Shaping a minibinder for an anti-sigma factor antagonist

A tryptophan lies at one edge of the binding site on this target, an anti-sigma factor antagonist from Planctomycetota. The site is mostly helical, and the binder is an 85-residue minibinder that faces it with its first and third helices.

Target sequence: MTNKVFRLERDGNVLIVIPQGDASGFRYHDVHQESNTTLQVLDDPSLVHVVVDFTSEQMLGSIIISVVIKVCRKVSGKGGKAVFCNASADMLEVLQTMNLTRMWTHYLSRSEAIAAVRAD

Starting binder: SEAERRARENDSELRLLLSAIEELLWLMRENAPEVYKGIIEKLERLQEKVKRLIENGDAPNGEAEENFRLFEELLAKAREERRKQ

The two are predicted to dock like this:
């Protein structure tokens, strides 16, 4: 495991961001550094879209969710699409209560999410 | 030195917290500002406190963890308030 807070994968022009847990399990300094690294990866113009994949099964803390918001806003601000996938029922309820799924659609699978961001 | 390393880490932590406050204020203002009015005011006060701590450049008086705890408490209250609506 090369990243403690966010695992990053790439599928063509789509960056897949996989949060690994809540901020209470990590030093805040490390969260800040990995947050900045993730945002800097999106400066690569060959990455256009983002899929945030909640497959970790861990409930995310508020600090991690704020970084997810920042990532999604950066992609949307560049004209790309941001979406969510694989959220547990509890995580999906959090995303819905915070009204995030209204701005960035949640899909049941990663493959559906990737297809959605690539569709016109 | 260790003091310098700790100061850099405290600055990094405060900047993370500031970013988190900014994102959540944006979210609350975009969605249901009336529902969150009191919580928005408290987050704005925390935002100003954190900005001043960053501007001073000194290590906080051991209060970085307390500021994160207050942030989490306010968000828990915000989520509870949303459920009532």
């Amino acid at each position: 495991m090369t990243n403690k807070v966010f695992r990053l994968e790439r599928d063509g022009n789509v960056l897949i961001v996989i949060p690994q847990g809540d901020a209470s399990g990590f030093r805040y300094h490390d969260v800040h550094q990995e947050s900045n690294t993730t945002l800097q990866v999106l400066d690569d113009p060959s990455l256009v879209h983002v899929v945030v994949d909640f497959t970790s099964e861990q409930m995310l803390g508020s600090i991690i969710i704020s970084v997810v918001i920042k990532v999604c806003r950066k992609v949307s601000g560049k004209g790309g699409k941001a979406v969510f996938c694989n959220a547990s029922a509890d995580m999906l309820e959090v995303l819905q209560t915070m009204n995030l799924t209204r701005m960035w659609t949640h899909y049941l699978s990663r493959s559906e999410a990737i297809a959605a961001v690539r569709a016109d | 030195s260790e003091a310098e390393r700790r100061a850099r880490e405290n600055d990094s932590e405060l900047r993370l917290l500031l970013s988190a406050i900014e994102e959540l204020l944006w979210l609350m203002r975009e969605n249901a500002p009336e529902v969150y009015k009191g919580i928005i005011e408290k987050l704005e006060r925390l935002q100003e406190k954190v900005k001043r701590l960053i501007e001073n450049g000194d290590a906080p008086n051991g209060e970085a963890e307390e500021n994160f705890r207050l942030f989490e408490e306010l968000l828990a209250k915000a989520r509870e308030e949303r459920r009532k609506q």

All structures and outcomes here are a model's predictions, plausible but never measured. Edited positions always belong to the binder, and each mutant is made from, and compared with, the best design so far.

1. Q: What is the predicted verdict on E23L with L27T? A: Strongly detrimental. In helix 1, E23 lies against target S66, I69 and K70 and forms a salt bridge with R73, while L27 touches target M98 and L100. The mutant cannot be placed reliably. Losing a charge pair and a hydrophobic contact together may be the cause.

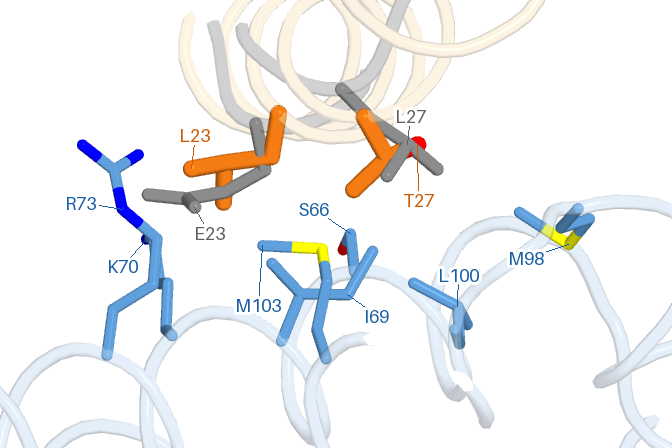
E23L and L27T near target K70, R73, M98 and L100, with old side chains gray, new ones orange and target residues blue. Dashes in these pictures mark polar contacts in a single prediction; the text goes by what most predictions agree on, which may be fewer bonds.

2. Q: Does L24R with E65M improve predicted binding? A: No, it is a large regression. L24 rests on target S66, whereas arginine hydrogen-bonds to S62 and reaches M98, perhaps bringing charge too close to a hydrophobic surface. Position 65, in helix 3, has no lasting contact either way.

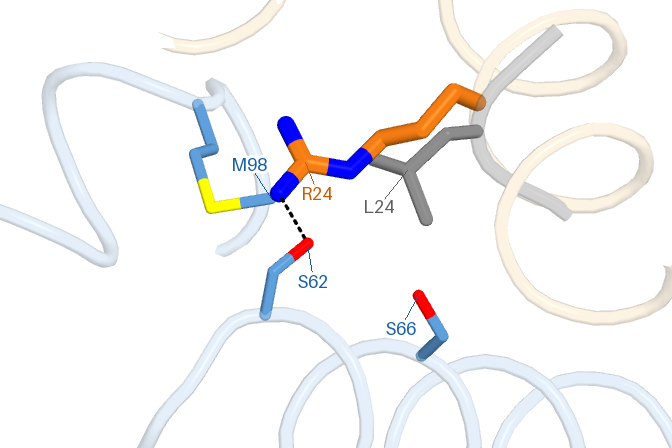
L24R with target S62, S66 and M98.

3. Q: If you try L16H with F68Y, what should you anticipate? A: A predicted decline. Histidine keeps the leucine's contacts with target Y28, V31, H32 and I63 and adds a hydrogen bond to the I63 backbone, but may be too polar for this patch. Tyrosine at 68 gives up the phenylalanine's hold on target Y28 and I63, only grazing S62.

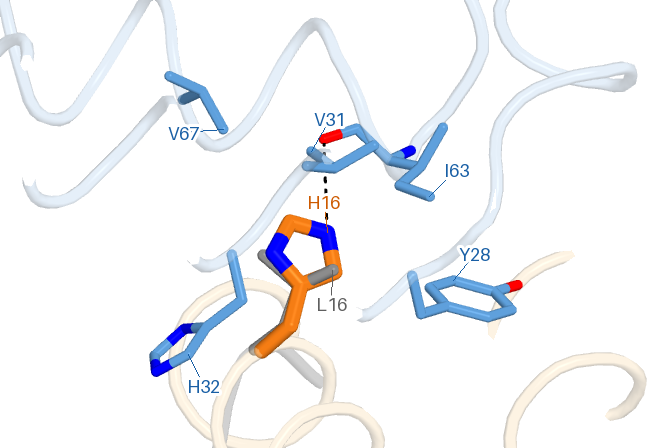
L16H among target Y28, V31, H32 and I63.

4. Q: In short, what is the expected effect of L16N with F71Y? A: Much weaker predicted binding. Asparagine retains only target H32 from the leucine's patch. The ring at 71 leaves target I63 for G61, S62, I65 and M98, hydrogen-bonding to the L60 backbone, and the binder shifts. Again, a polar residue seems a poor fit at 16.

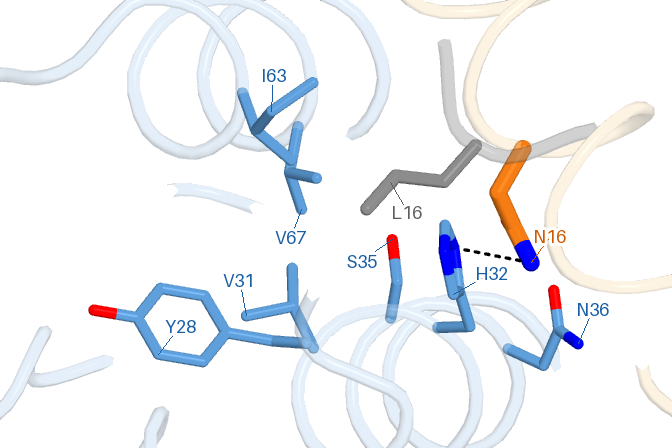
L16N near target Y28, V31, H32 and I63.

5. Q: What is the verdict on E13N with W26E? A: Predicted to be highly detrimental. E13 touches target Y28 and H29, and W26 spreads across target I69, R73, M103 and W104. The mutant has no dependable binding position, probably because glutamate cannot replace that broad ring, though E13N may contribute.

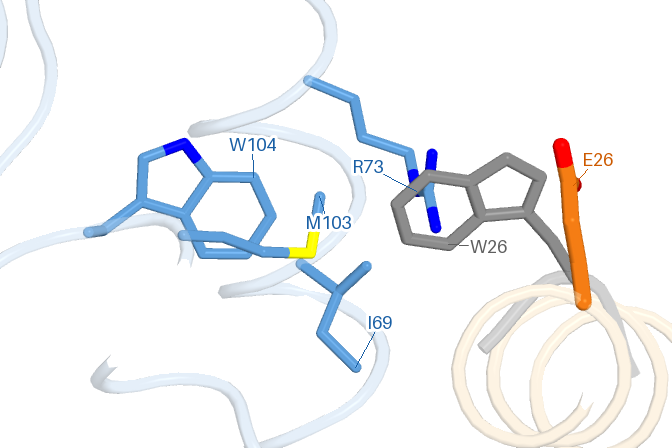
W26E beside target I69, R73, M103 and W104.

6. Q: Is E23D with W26K an improvement? A: No, a large regression is predicted. The model again finds no convincing placement. Aspartate keeps the charge with less reach toward target R73, while lysine removes the ring and may repel that arginine. Tryptophan loss is common to this mutant and the previous one.

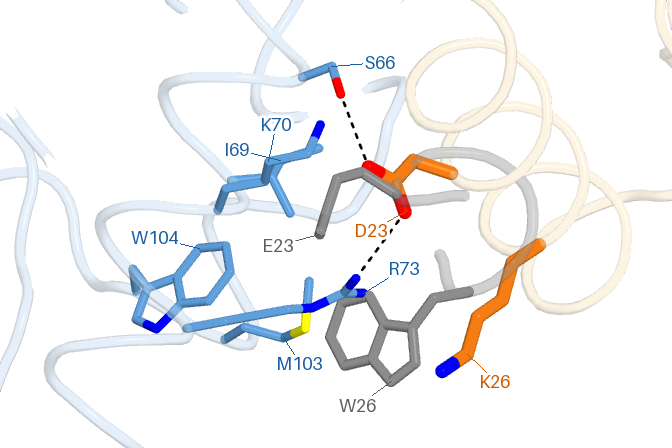
E23D and W26K near target I69, K70, R73 and W104.

7. Q: What would you anticipate from L17P with N67F? A: A predicted improvement. Neither original residue makes steady contact. F67, in helix 3, now packs against target S62 and I63, while P17 merely brushes I63. The added aromatic surface is the likelier benefit, since proline usually strains a helix. Both edits carry forward.

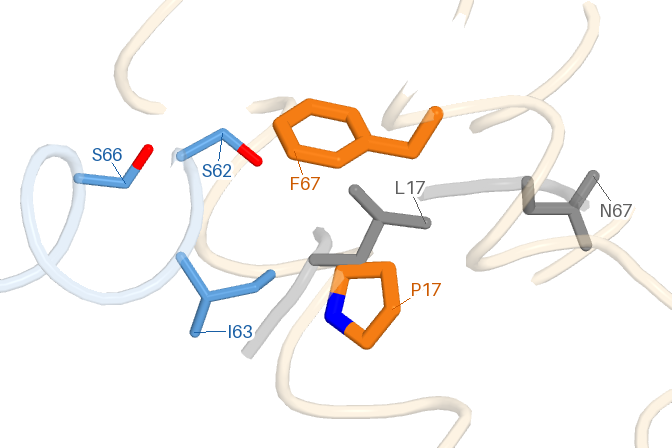
N67F and L17P near target S62, I63 and S66, with the old binder laid onto the new pose.

8. Q: Briefly, how should L24Y with A64F affect binding? A: It is expected to enhance it. L24 by now only skims target S66 and M98. Tyrosine covers both, adds S62, I65 and I69, and hydrogen-bonds to the backbone of S62 and S66. F64 extends the alanine's contact with target Y28 to I63. Both rings plausibly fill spare space, and both carry forward.

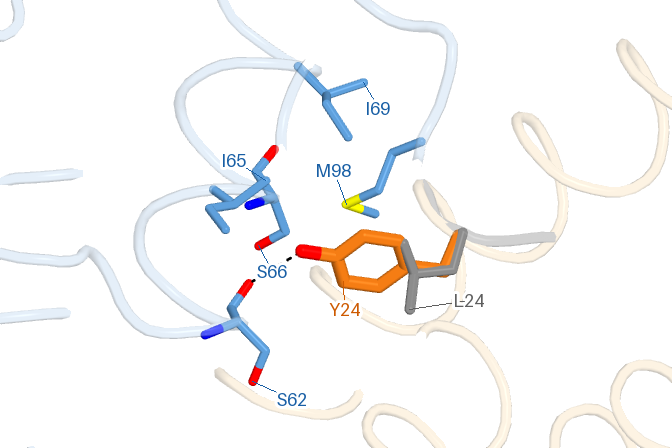
L24Y against target S62, I65, S66, I69 and M98.

9. Q: And the verdict on P17L with E55R? A: Beneficial in the model. The restored leucine grazes target I63 just as proline does, and position 55, in helix 2, has no steady partner before or after. These contacts do not explain the gain. Leucine may steady helix 1, and binder E9 regains its salt bridge with target R27. Both edits carry forward.

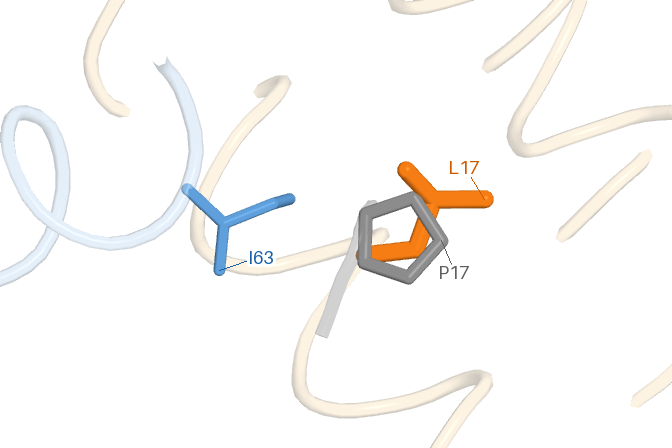
P17L beside target I63.

10. Q: Does E23S with N31E improve on the best design so far? A: No, it is a predicted regression. Serine hydrogen-bonds to target K70 and the S66 backbone but loses the salt bridge with R73. Glutamate at 31 still touches target N99 but lacks the asparagine's hydrogen bond. Either loss could matter.

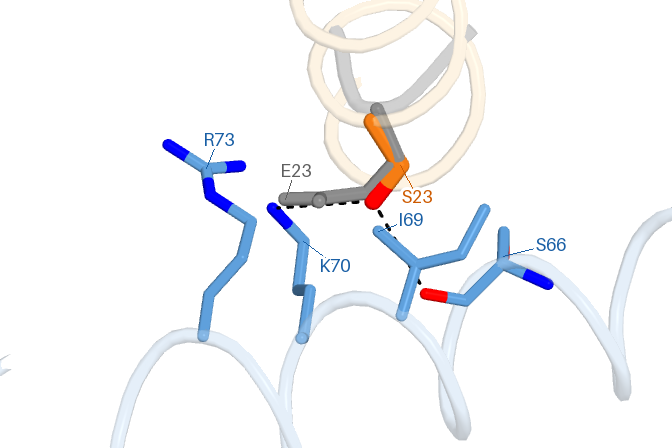
E23S with target S66, I69, K70 and R73.

11. Q: If you try F64P with R82F, what follows? A: A decline in predicted binding. Proline loses the ring's contact with target Y28 and may disturb helix 3. At 82, phenylalanine trades the arginine's contact with target Q96 for T97 and N99, while binder N31 loses its hydrogen bond to N99.

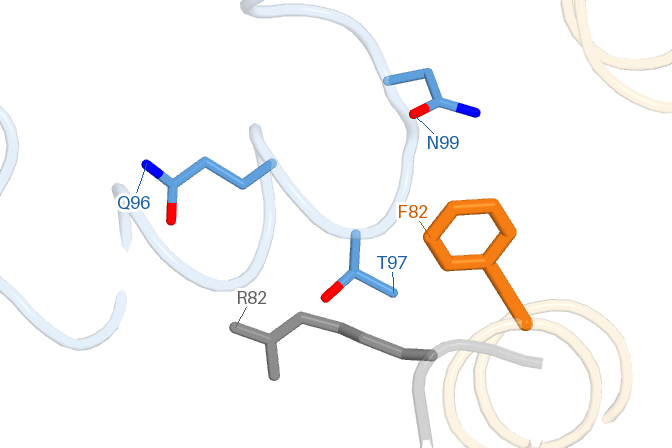
R82F near target Q96, T97 and N99, with the old binder laid onto the new pose.

12. Q: What should S12A with F68Y do? A: It is expected to have little effect. Alanine touches target H29 and H32 without the serine's hydrogen bonds. Y68 keeps the contact with target I63 and adds a hydrogen bond to Y28. The changes may offset each other, or both may be minor.

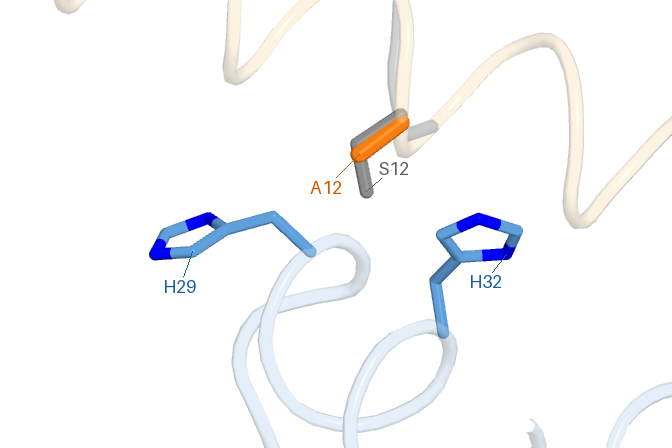
S12A beside target H29 and H32.

13. Q: What is the verdict on E9W with F68Y? A: Neutral, by prediction. Tryptophan replaces the salt bridge to target R27 with packing and still touches H29. Y68 again hydrogen-bonds to target Y28. Its tolerance here hints that L16H causes the decline in mutant 3, though the surrounding binder differs.

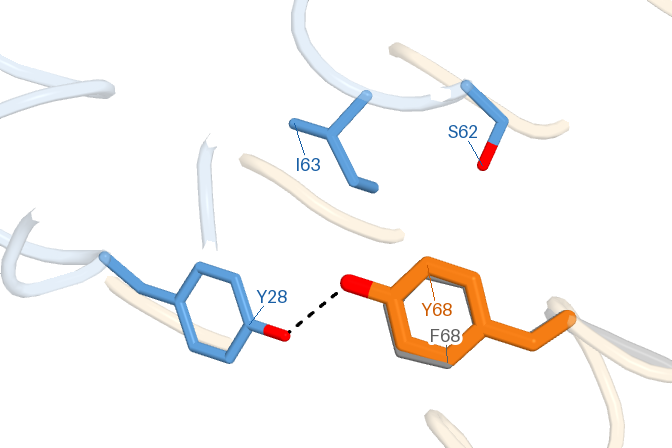
F68Y with target Y28, S62 and I63.

14. Q: Does S12D with L17V bind better? A: No, predicted binding is about the same. Aspartate stays against target H29 and H32 but hydrogen-bonds to Q33 instead. Valine drops the leucine's faint contact with target I63. Both positions appear forgiving.

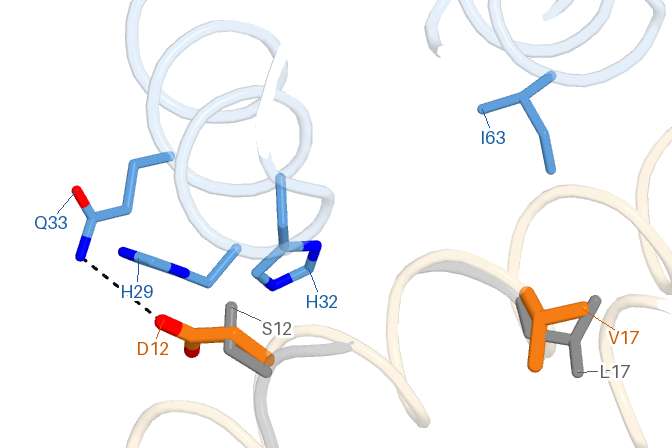
S12D and L17V near target H29, H32, Q33 and I63.

15. Q: What would you expect from E13I with F71H? A: Essentially no predicted change. Isoleucine keeps target Y28 and adds H29, while histidine keeps target S62 but loses M98. Elsewhere, binder Y24 loses its hydrogen bonds and binder R82 pairs with target E93. Gains and losses may cancel.

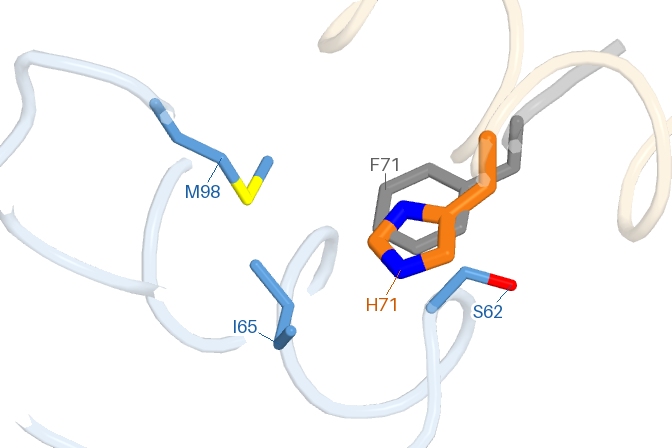
F71H near target S62, I65 and M98.

16. Q: In brief, what is the effect of E23S with Y24F? A: Little or none is expected. Serine again gives up target R73 and hydrogen-bonds to the S66 backbone. F24 loses the tyrosine's hydrogen bonds but keeps its packing and adds target I65. The ring therefore seems to matter more than its hydroxyl, and suspicion for mutant 10 shifts toward N31E.

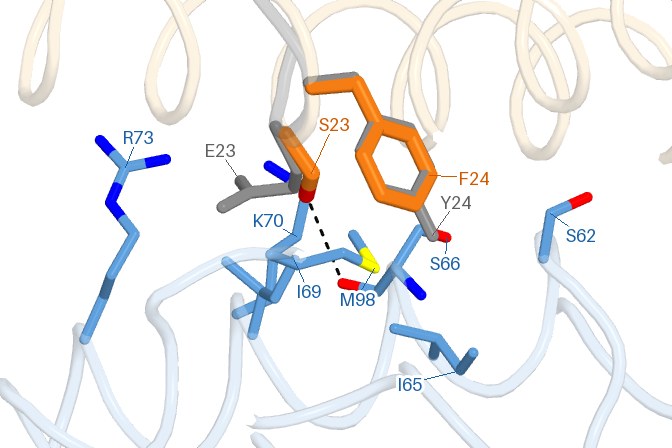
Y24F and E23S with target S62, I65, S66, I69, R73 and M98.

The best design overall is mutant 9, which carries L24Y, E55R, A64F and N67F. It is predicted to bind far better than the start, with a confidently modelled interface.

Final binder: SEAERRARENDSELRLLLSAIEEYLWLMRENAPEVYKGIIEKLERLQEKVKRLIRNGDAPNGEFEEFFRLFEELLAKAREERRKQ

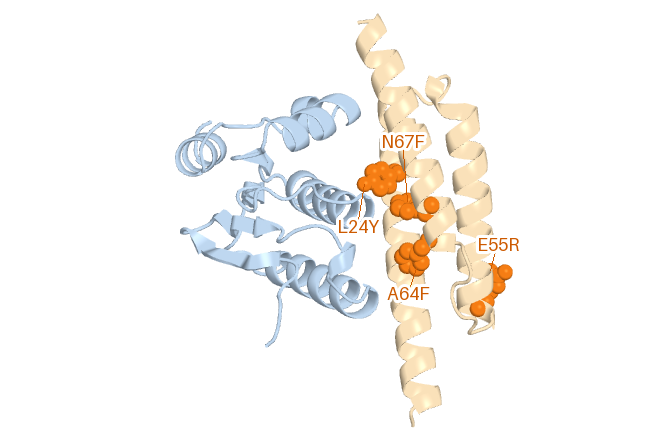
The final complex, with the target pale blue, the binder pale orange and side chains that differ from the start as orange spheres.

What does this target want? The predictions favor broad hydrophobic and aromatic coverage, although paired edits leave individual contributions uncertain. On binder helix 1, they favor L16 against target Y28, V31 and I63, tyrosine or phenylalanine at 24 between target S62 and M98, W26 against target I69 and W104, and L27 against target M98 and L100. On helix 3, they favor rings at 64, 67 and 68 around target Y28, S62 and I63. Binder N31, hydrogen-bonded to target N99, appears worth keeping. Binder positions 9, 12, 13, 17 and 71 allow some variation, and E23 can become serine in at least one setting. The predictions discourage polar residues at 16, arginine at 24, charged replacements for W26 and proline in the contacting helices.